The target is the vacuolar H+-transporting two-sector ATPase F subunit from Methanospirillum.

Target sequence: MKVALLASRRMVMGFLLGGVHRGYVCEDAEASRAHLDACLKDSDIGIILVTRTVASMIPDRIHDVKSSSDLIPVISVIPDVPEPGPFCTG

Starting minibinder sequence: PSEFDELKAKIEAVETAEELEEAKEELKRLMDENFEELRTNEEALQKWIDAQMAFFMKYEEIN

The two are predicted to dock like this:
């Protein structure tokens, strides 16, 4: 079984470097919904991690999936990574 | 459970790219060995996510 991450490009790239199996860059609601639906069809994925920002773009879809009686995959909403500090670095 | 906490602390203490690469391999091993616990125990999953966050932040710090 594999872990998939739906997040910003920066977070996806960094988590893939940390050994996460699948990463999907979600820059808007349409991409987020499409990627989530693709993950749900992938029988290799047992855990889907969704950032708070991504979940906020598709809250109804997240709710529908979490309320289903399916035991696989599990969806967990996680914090976004901190911004790189535009105020401190200019 | 304590393995995730120990790994997070190890990652926060990393100073070199070589240490970071070792920590990456530990992250992968713990995920693979504990996949069902991560799937069924939200506290365990959160601890592993915290370790992944620490790795991400350390990687960006070292570059």
């Amino acid at each position: 079984m594999k872990v998939a991450l739906l997040a910003s490009r920066r977070m996806v790239m960094g988590f893939l470097l940390g050994g996460v199996h699948r990463g999907y860059v979600c820059e808007d609601a349409e991409a987020s919904r499409a990627h989530l639906d693709a993950c749900l069809k992938d029988s290799d994925i047992g855990i889907i991690l969704v950032t708070r920002t991504v979940a906020s773009m598709i809250p109804d879809r997240i709710h529908d999936v979490k309320s289903s009686s399916d035991l696989i995959p599990v969806i967990s909403v996680i914090p976004d990574v901190p911004e790189p500090g535009p105020f401190c670095t200019g | 459970p304590s393995e995730f906490d120990e790994l997070k602390a190890k990652i926060e203490a990393v100073e070199t790219a070589e240490e970071l690469e070792e920590a990456k391999e530990e992250l992968k091993r713990l995920m693979d060995e504990n996949f069902e616990e991560l799937r069924t125990n939200e506290e365990a999953l959160q601890k592993w996510i915290d370790a992944q966050m620490a790795f991400f932040m350390k990687y960006e710090e070292i570059n």

All structures and effects described here come from computation, and none was measured in an experiment.

What does Q52→D/F56→A do to the starting binder?

Prediction: Predicted affinity is lower, so the starting design remains the baseline. In helix 3, the binder's F56 lies against target R10, G14, F15 and V81, whereas alanine reaches only G14. D52 still touches target F15, but its backbone hydrogen bond partner shifts from G18 to G19. Lost packing and a charge beside a nonpolar surface are both plausible costs.

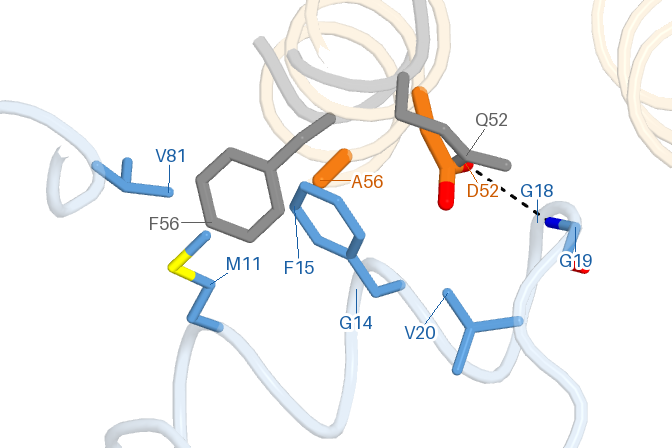
Q52→D/F56→A near target G14, F15, G18, G19 and V81, with old side chains in gray, new ones in orange and target residues in blue. Dashes in these pictures mark polar contacts in a single prediction; only those that persist from model to model count as bonds in the text.

How does K24→R/M31→R in helix 2 fare?

Prediction: This variant has higher predicted affinity and becomes the baseline. The binder's R31 keeps methionine's contacts with target V3 and H21, adding hydrogen bonds to H21 and the G19 backbone. Binder position 24 moves from target G18 to L17. Arginine's long stem and polar tip may suit the site at 31, though neither change is tested alone.

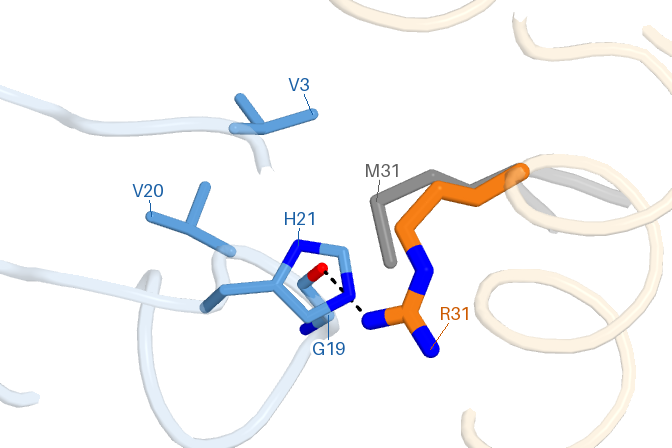
M31→R beside target V3, G19, V20 and H21.

What follows from Q52→L/M53→I in helix 3?

Prediction: Predicted affinity is about the same, and the baseline stays. L52 rests on target F15 and G18 without glutamine's hydrogen bond. The shorter, branched I53 retains target F15 but loses P79 and V81, which methionine reaches.

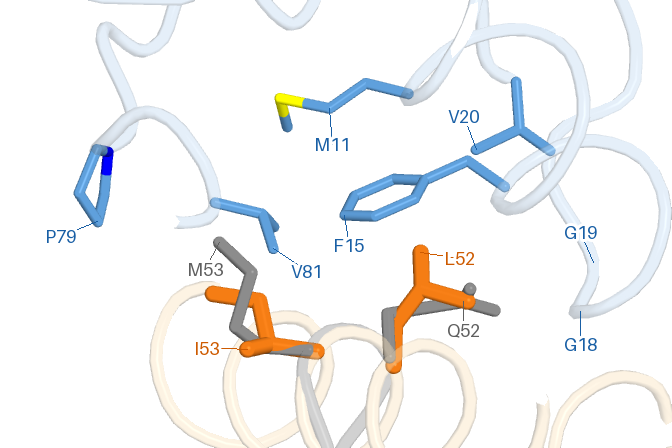
Q52→L/M53→I with target F15, G18, P79 and V81.

What if the binder takes two tyrosines, F35→Y/L45→Y?

Prediction: Much lower affinity is predicted, and the pair is dropped. Y35 in helix 2 keeps the ring's contacts with target M1, K2, V3, G46 and I47 and adds backbone hydrogen bonds. In helix 3, Y45 keeps target L49 but trades I47 for a hydrogen-bonded contact with S76. The new bonds may not repay the cost of fitting hydroxyl groups into the interface, and either change could be responsible.

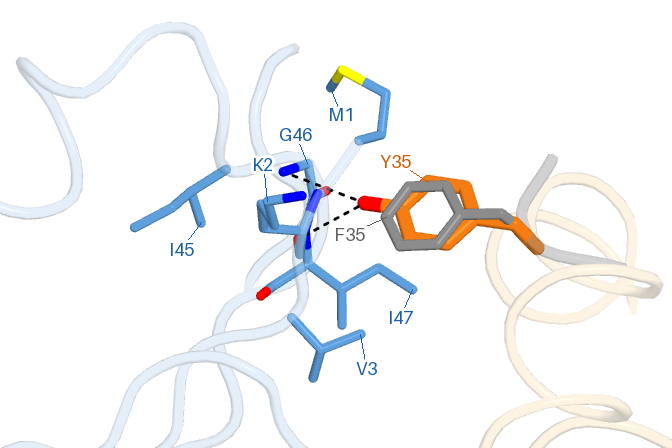
F35→Y among target M1, K2, V3, G46 and I47.

Does K28→I in helix 2 make a difference?

Prediction: Predicted affinity is higher, and I28 joins the baseline. Both side chains touch target G19, so the contacts do not explain the gain. A compact, uncharged side chain may sit more comfortably against this glycine.

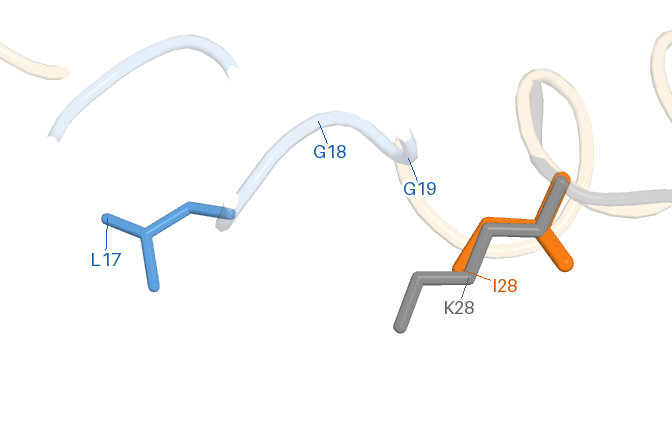
K28→I next to target L17, G18 and G19.

What is the effect of L38→M, further along helix 2?

Prediction: There is little change in predicted affinity, so L38 stays. Methionine settles against target I47, which leucine only grazes. Elsewhere, binder W48 gains target V20, while binder R39 and M53 lose V74 and P79 respectively, perhaps an even trade.

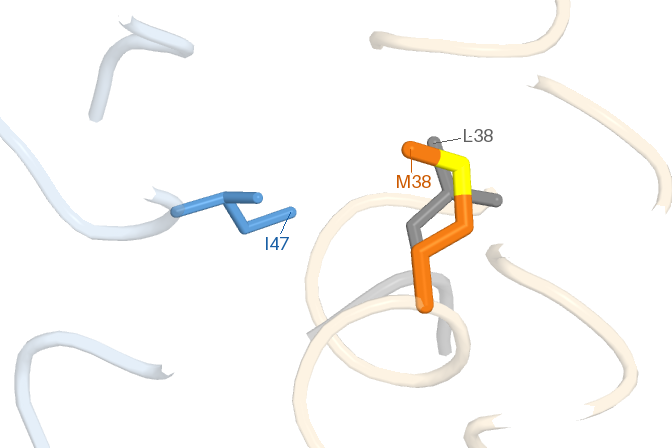
L38→M beside target I47.

And L38→T at the same position?

Prediction: Here predicted affinity is lower, and leucine is retained. Threonine also makes only glancing contact with target I47, but binder R31, F35 and L45 lose their respective contacts with target V3, G46 and I47. Threonine is less suited to helices and may unsettle the surrounding packing.

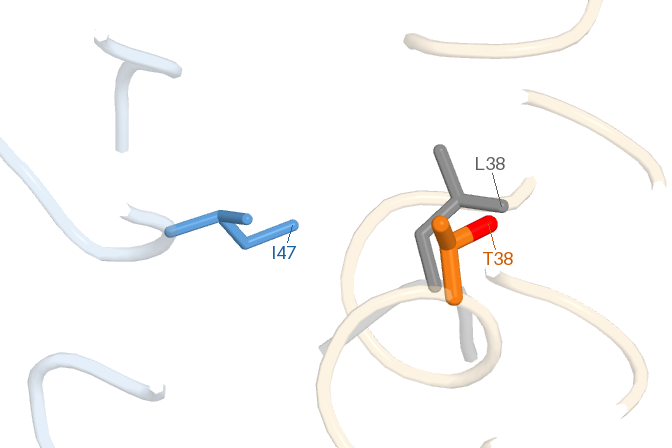
L38→T beside target I47.

How does the binder respond to I49→P?

Prediction: Predicted affinity is far lower, and the change is discarded. Proline touches target L49 and I78 just as isoleucine does. However, it cannot donate a backbone hydrogen bond and probably distorts helix 3, where binder L45 loses target L49 and binder M53 loses target P79.

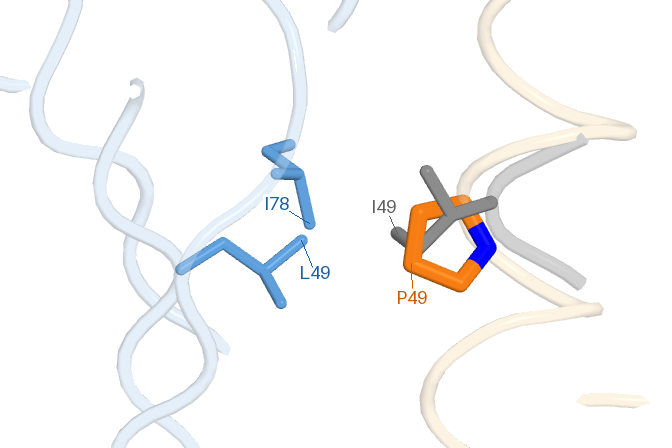
Binder I49→P facing target L49 and I78.

What does Q52→L do by itself?

Prediction: It gives higher predicted affinity and is carried forward. Leucine gives up the hydrogen bond to the target's G18 backbone while staying against F15 and G18, which suggests that this patch prefers a nonpolar partner. M53→I may have masked the benefit earlier, although that variant also lacked I28.

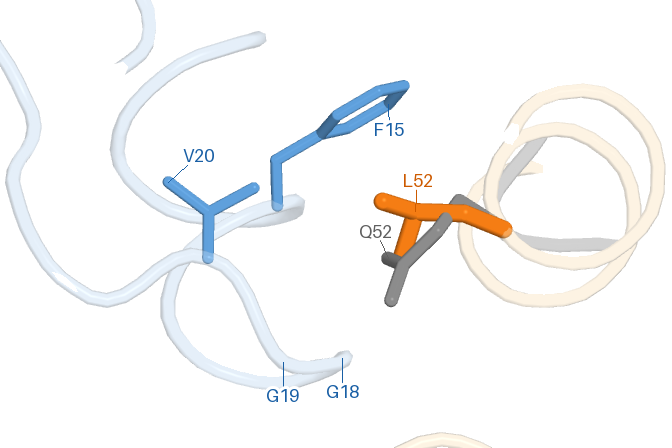
Q52→L with target F15, G18, G19 and V20.

Where does R39→M/L45→F leave the design?

Prediction: Predicted affinity stays roughly level, and neither change is kept. In helix 2, M39 adds target I72 and V74 to arginine's contacts with G46 and I47. F45 leaves target I47 for L49, S76 and I78. Binder R31 and W48 meanwhile lose target V3 and G19 respectively, which may offset the broader packing.

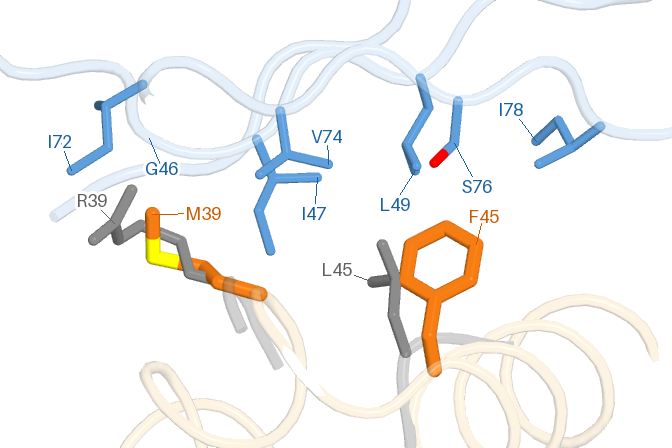
R39→M/L45→F against target G46, I47, L49, I72, V74, S76 and I78.

What comes of P1→S/W48→Y?

Prediction: Affinity is predicted to be higher, and both changes enter the baseline. Binder position 1, in a loop, has no lasting target contact either way. In helix 3, W48 lies against target V3 and G19, whereas Y48 only brushes V3 and V20. Binder R24 and I28 regain target G18 and G19 respectively, and R39 forms a hydrogen bond to the G46 backbone, though binder L27 loses G18. The smaller ring may let helix 2 settle differently, but its effect is not separated from that of S1.

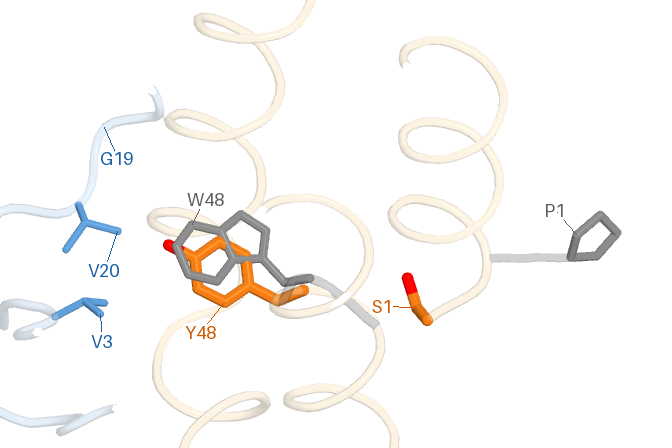
P1→S/W48→Y, shown with target V3, G19 and V20.

How does F35→D/F56→Y compare with this baseline?

Prediction: Its predicted affinity is lower, so it is set aside. D35 abandons the ring's patch on target M1, K2, V3, G46 and I47, apart from a faint touch on M1. Y56 keeps target G14, F15 and V81 but loses R10, and binder R39 loses its bond to target G46. Either change could carry the cost.

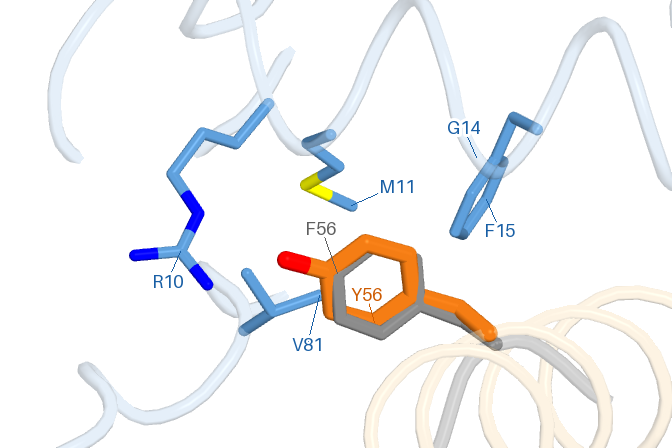
F56→Y near target R10, M11, G14, F15 and V81.

What about F35→Q alone?

Prediction: Predicted affinity is essentially unchanged, and F35 remains. Of the ring's partners, glutamine keeps only target M1, forming a hydrogen bond to its backbone, and binder R39 again loses its bond to G46. The new bond may compensate, or the ring may contribute less than its broad contact suggests.

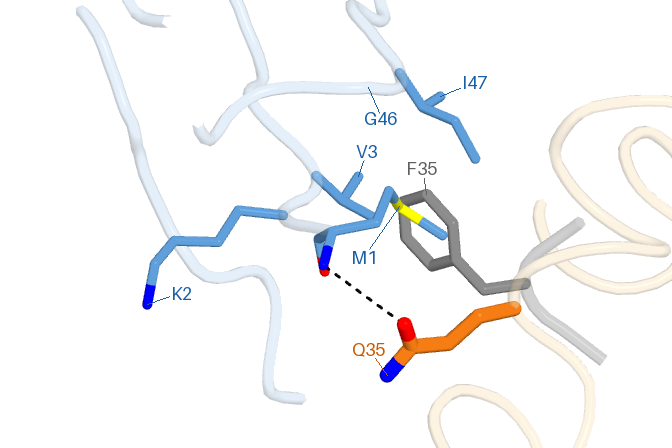
F35→Q with target M1, K2, V3, G46 and I47.

Does I49→L shift the result?

Prediction: Similar affinity is predicted, and the baseline keeps isoleucine. Leucine meets the same target residues, L49 and I78. This fits the idea that proline's difficulty here lies in the helix backbone.

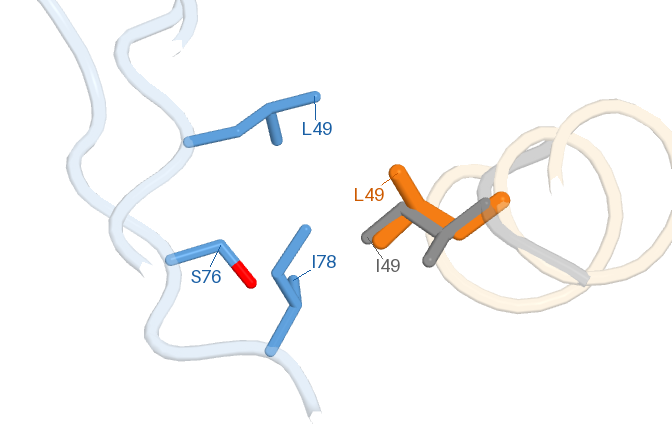
Binder I49→L facing target L49, S76 and I78.

What happens with F35→L/F56→Y?

Prediction: The pair has lower predicted affinity and is not adopted. L35 reaches only target M1, Y56 again loses target R10, and binder R39 parts from target G46. Because glutamine is tolerated at 35 despite similar lost packing, suspicion falls on the shared Y56, though no variant isolates it.

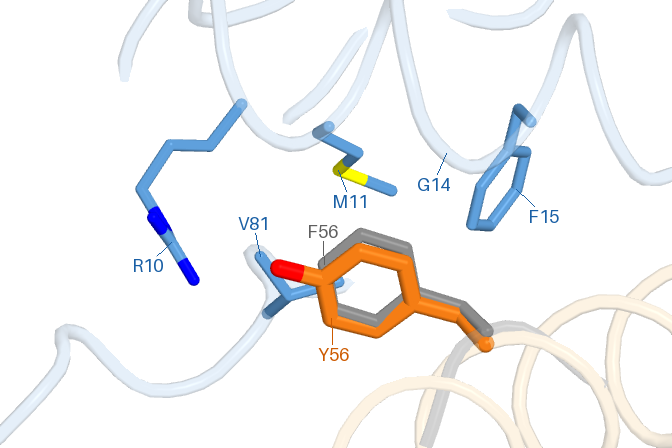
F56→Y beside target R10, M11, G14, F15 and V81.

How does F56→Q turn out?

Prediction: Predicted affinity holds about steady, and F56 stays. Glutamine keeps target G14 and V81, loses F15 and forms a hydrogen bond to the R10 backbone, while binder I49 picks up F15. An aromatic ring therefore seems dispensable here if its replacement still spans the site.

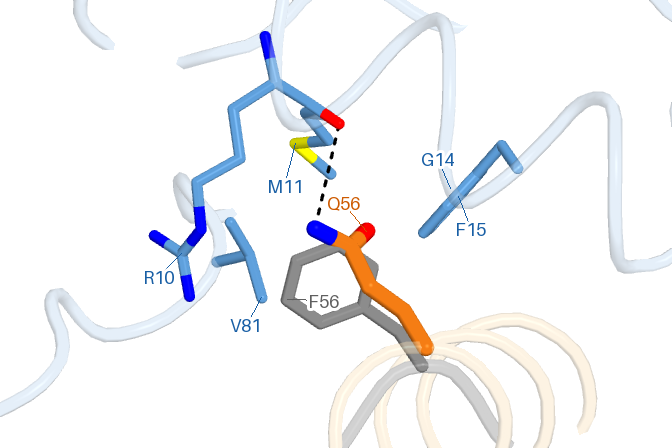
F56→Q among target R10, M11, G14, F15 and V81.

What does a larger ring, F35→W, do?

Prediction: Predicted affinity is much the same, leaving the baseline in place. Tryptophan covers the same target residues as phenylalanine, so its extra bulk finds no new partner. Nearby, binder R39 exchanges target G46 for V74, and binder R31 loses target V3.

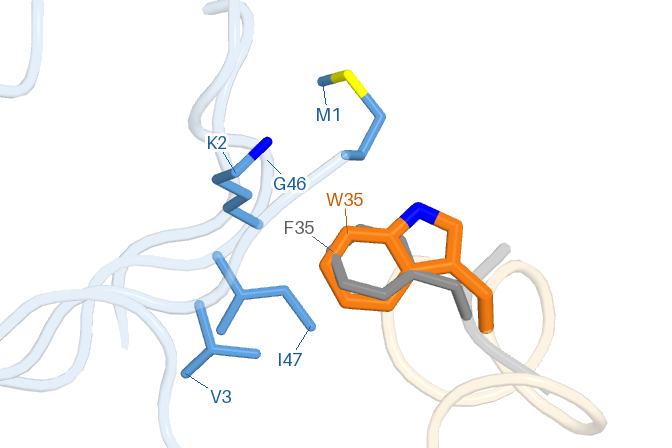
F35→W against target M1, K2, V3, G46 and I47.

The best design overall carries P1→S/K24→R/K28→I/M31→R/W48→Y/Q52→L. Its predicted affinity is far higher than that of the starting binder, and its interface is modelled with confidence.

Final sequence: SSEFDELKAKIEAVETAEELEEAREELIRLRDENFEELRTNEEALQKYIDALMAFFMKYEEIN

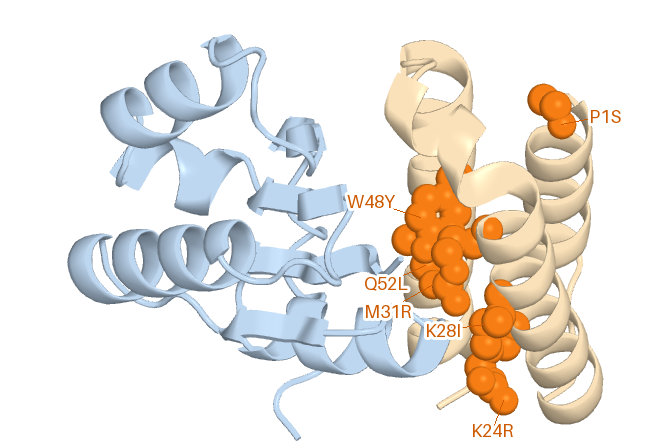
The whole final complex, with the target in pale blue, the binder in pale orange and side chains that differ from the start as orange spheres.

The predictions favor a binder that covers the target's F15 to V20 stretch with nonpolar side chains, with isoleucine at 28 and leucine at 52 each supported by a single change. They also favor arginines at 24 and 31, the latter bonding to the target's G19 backbone, and tyrosine at 48 with serine at 1, although these are supported only as pairs.

Binder position 49 suits isoleucine or leucine against target L49 and I78. Phenylalanines at 35 and 56 cover broad patches, yet either can give way to a glutamine that bonds to the target backbone. Binder R39 and L45 meet target I47, and M53 meets F15 and V81. Binder F55 and Y59 on target L17, M57 on P82, and the salt bridge from E60 to target R10 complete the modelled interface but are never varied.

The predictions argue against proline at 49, threonine at 38, paired tyrosines at 35 and 45, aspartate at 52 with alanine at 56, and tyrosine at 56 with aspartate or leucine at 35. Extra bulk or extra hydrogen bonds do not by themselves bring higher predicted affinity against this target.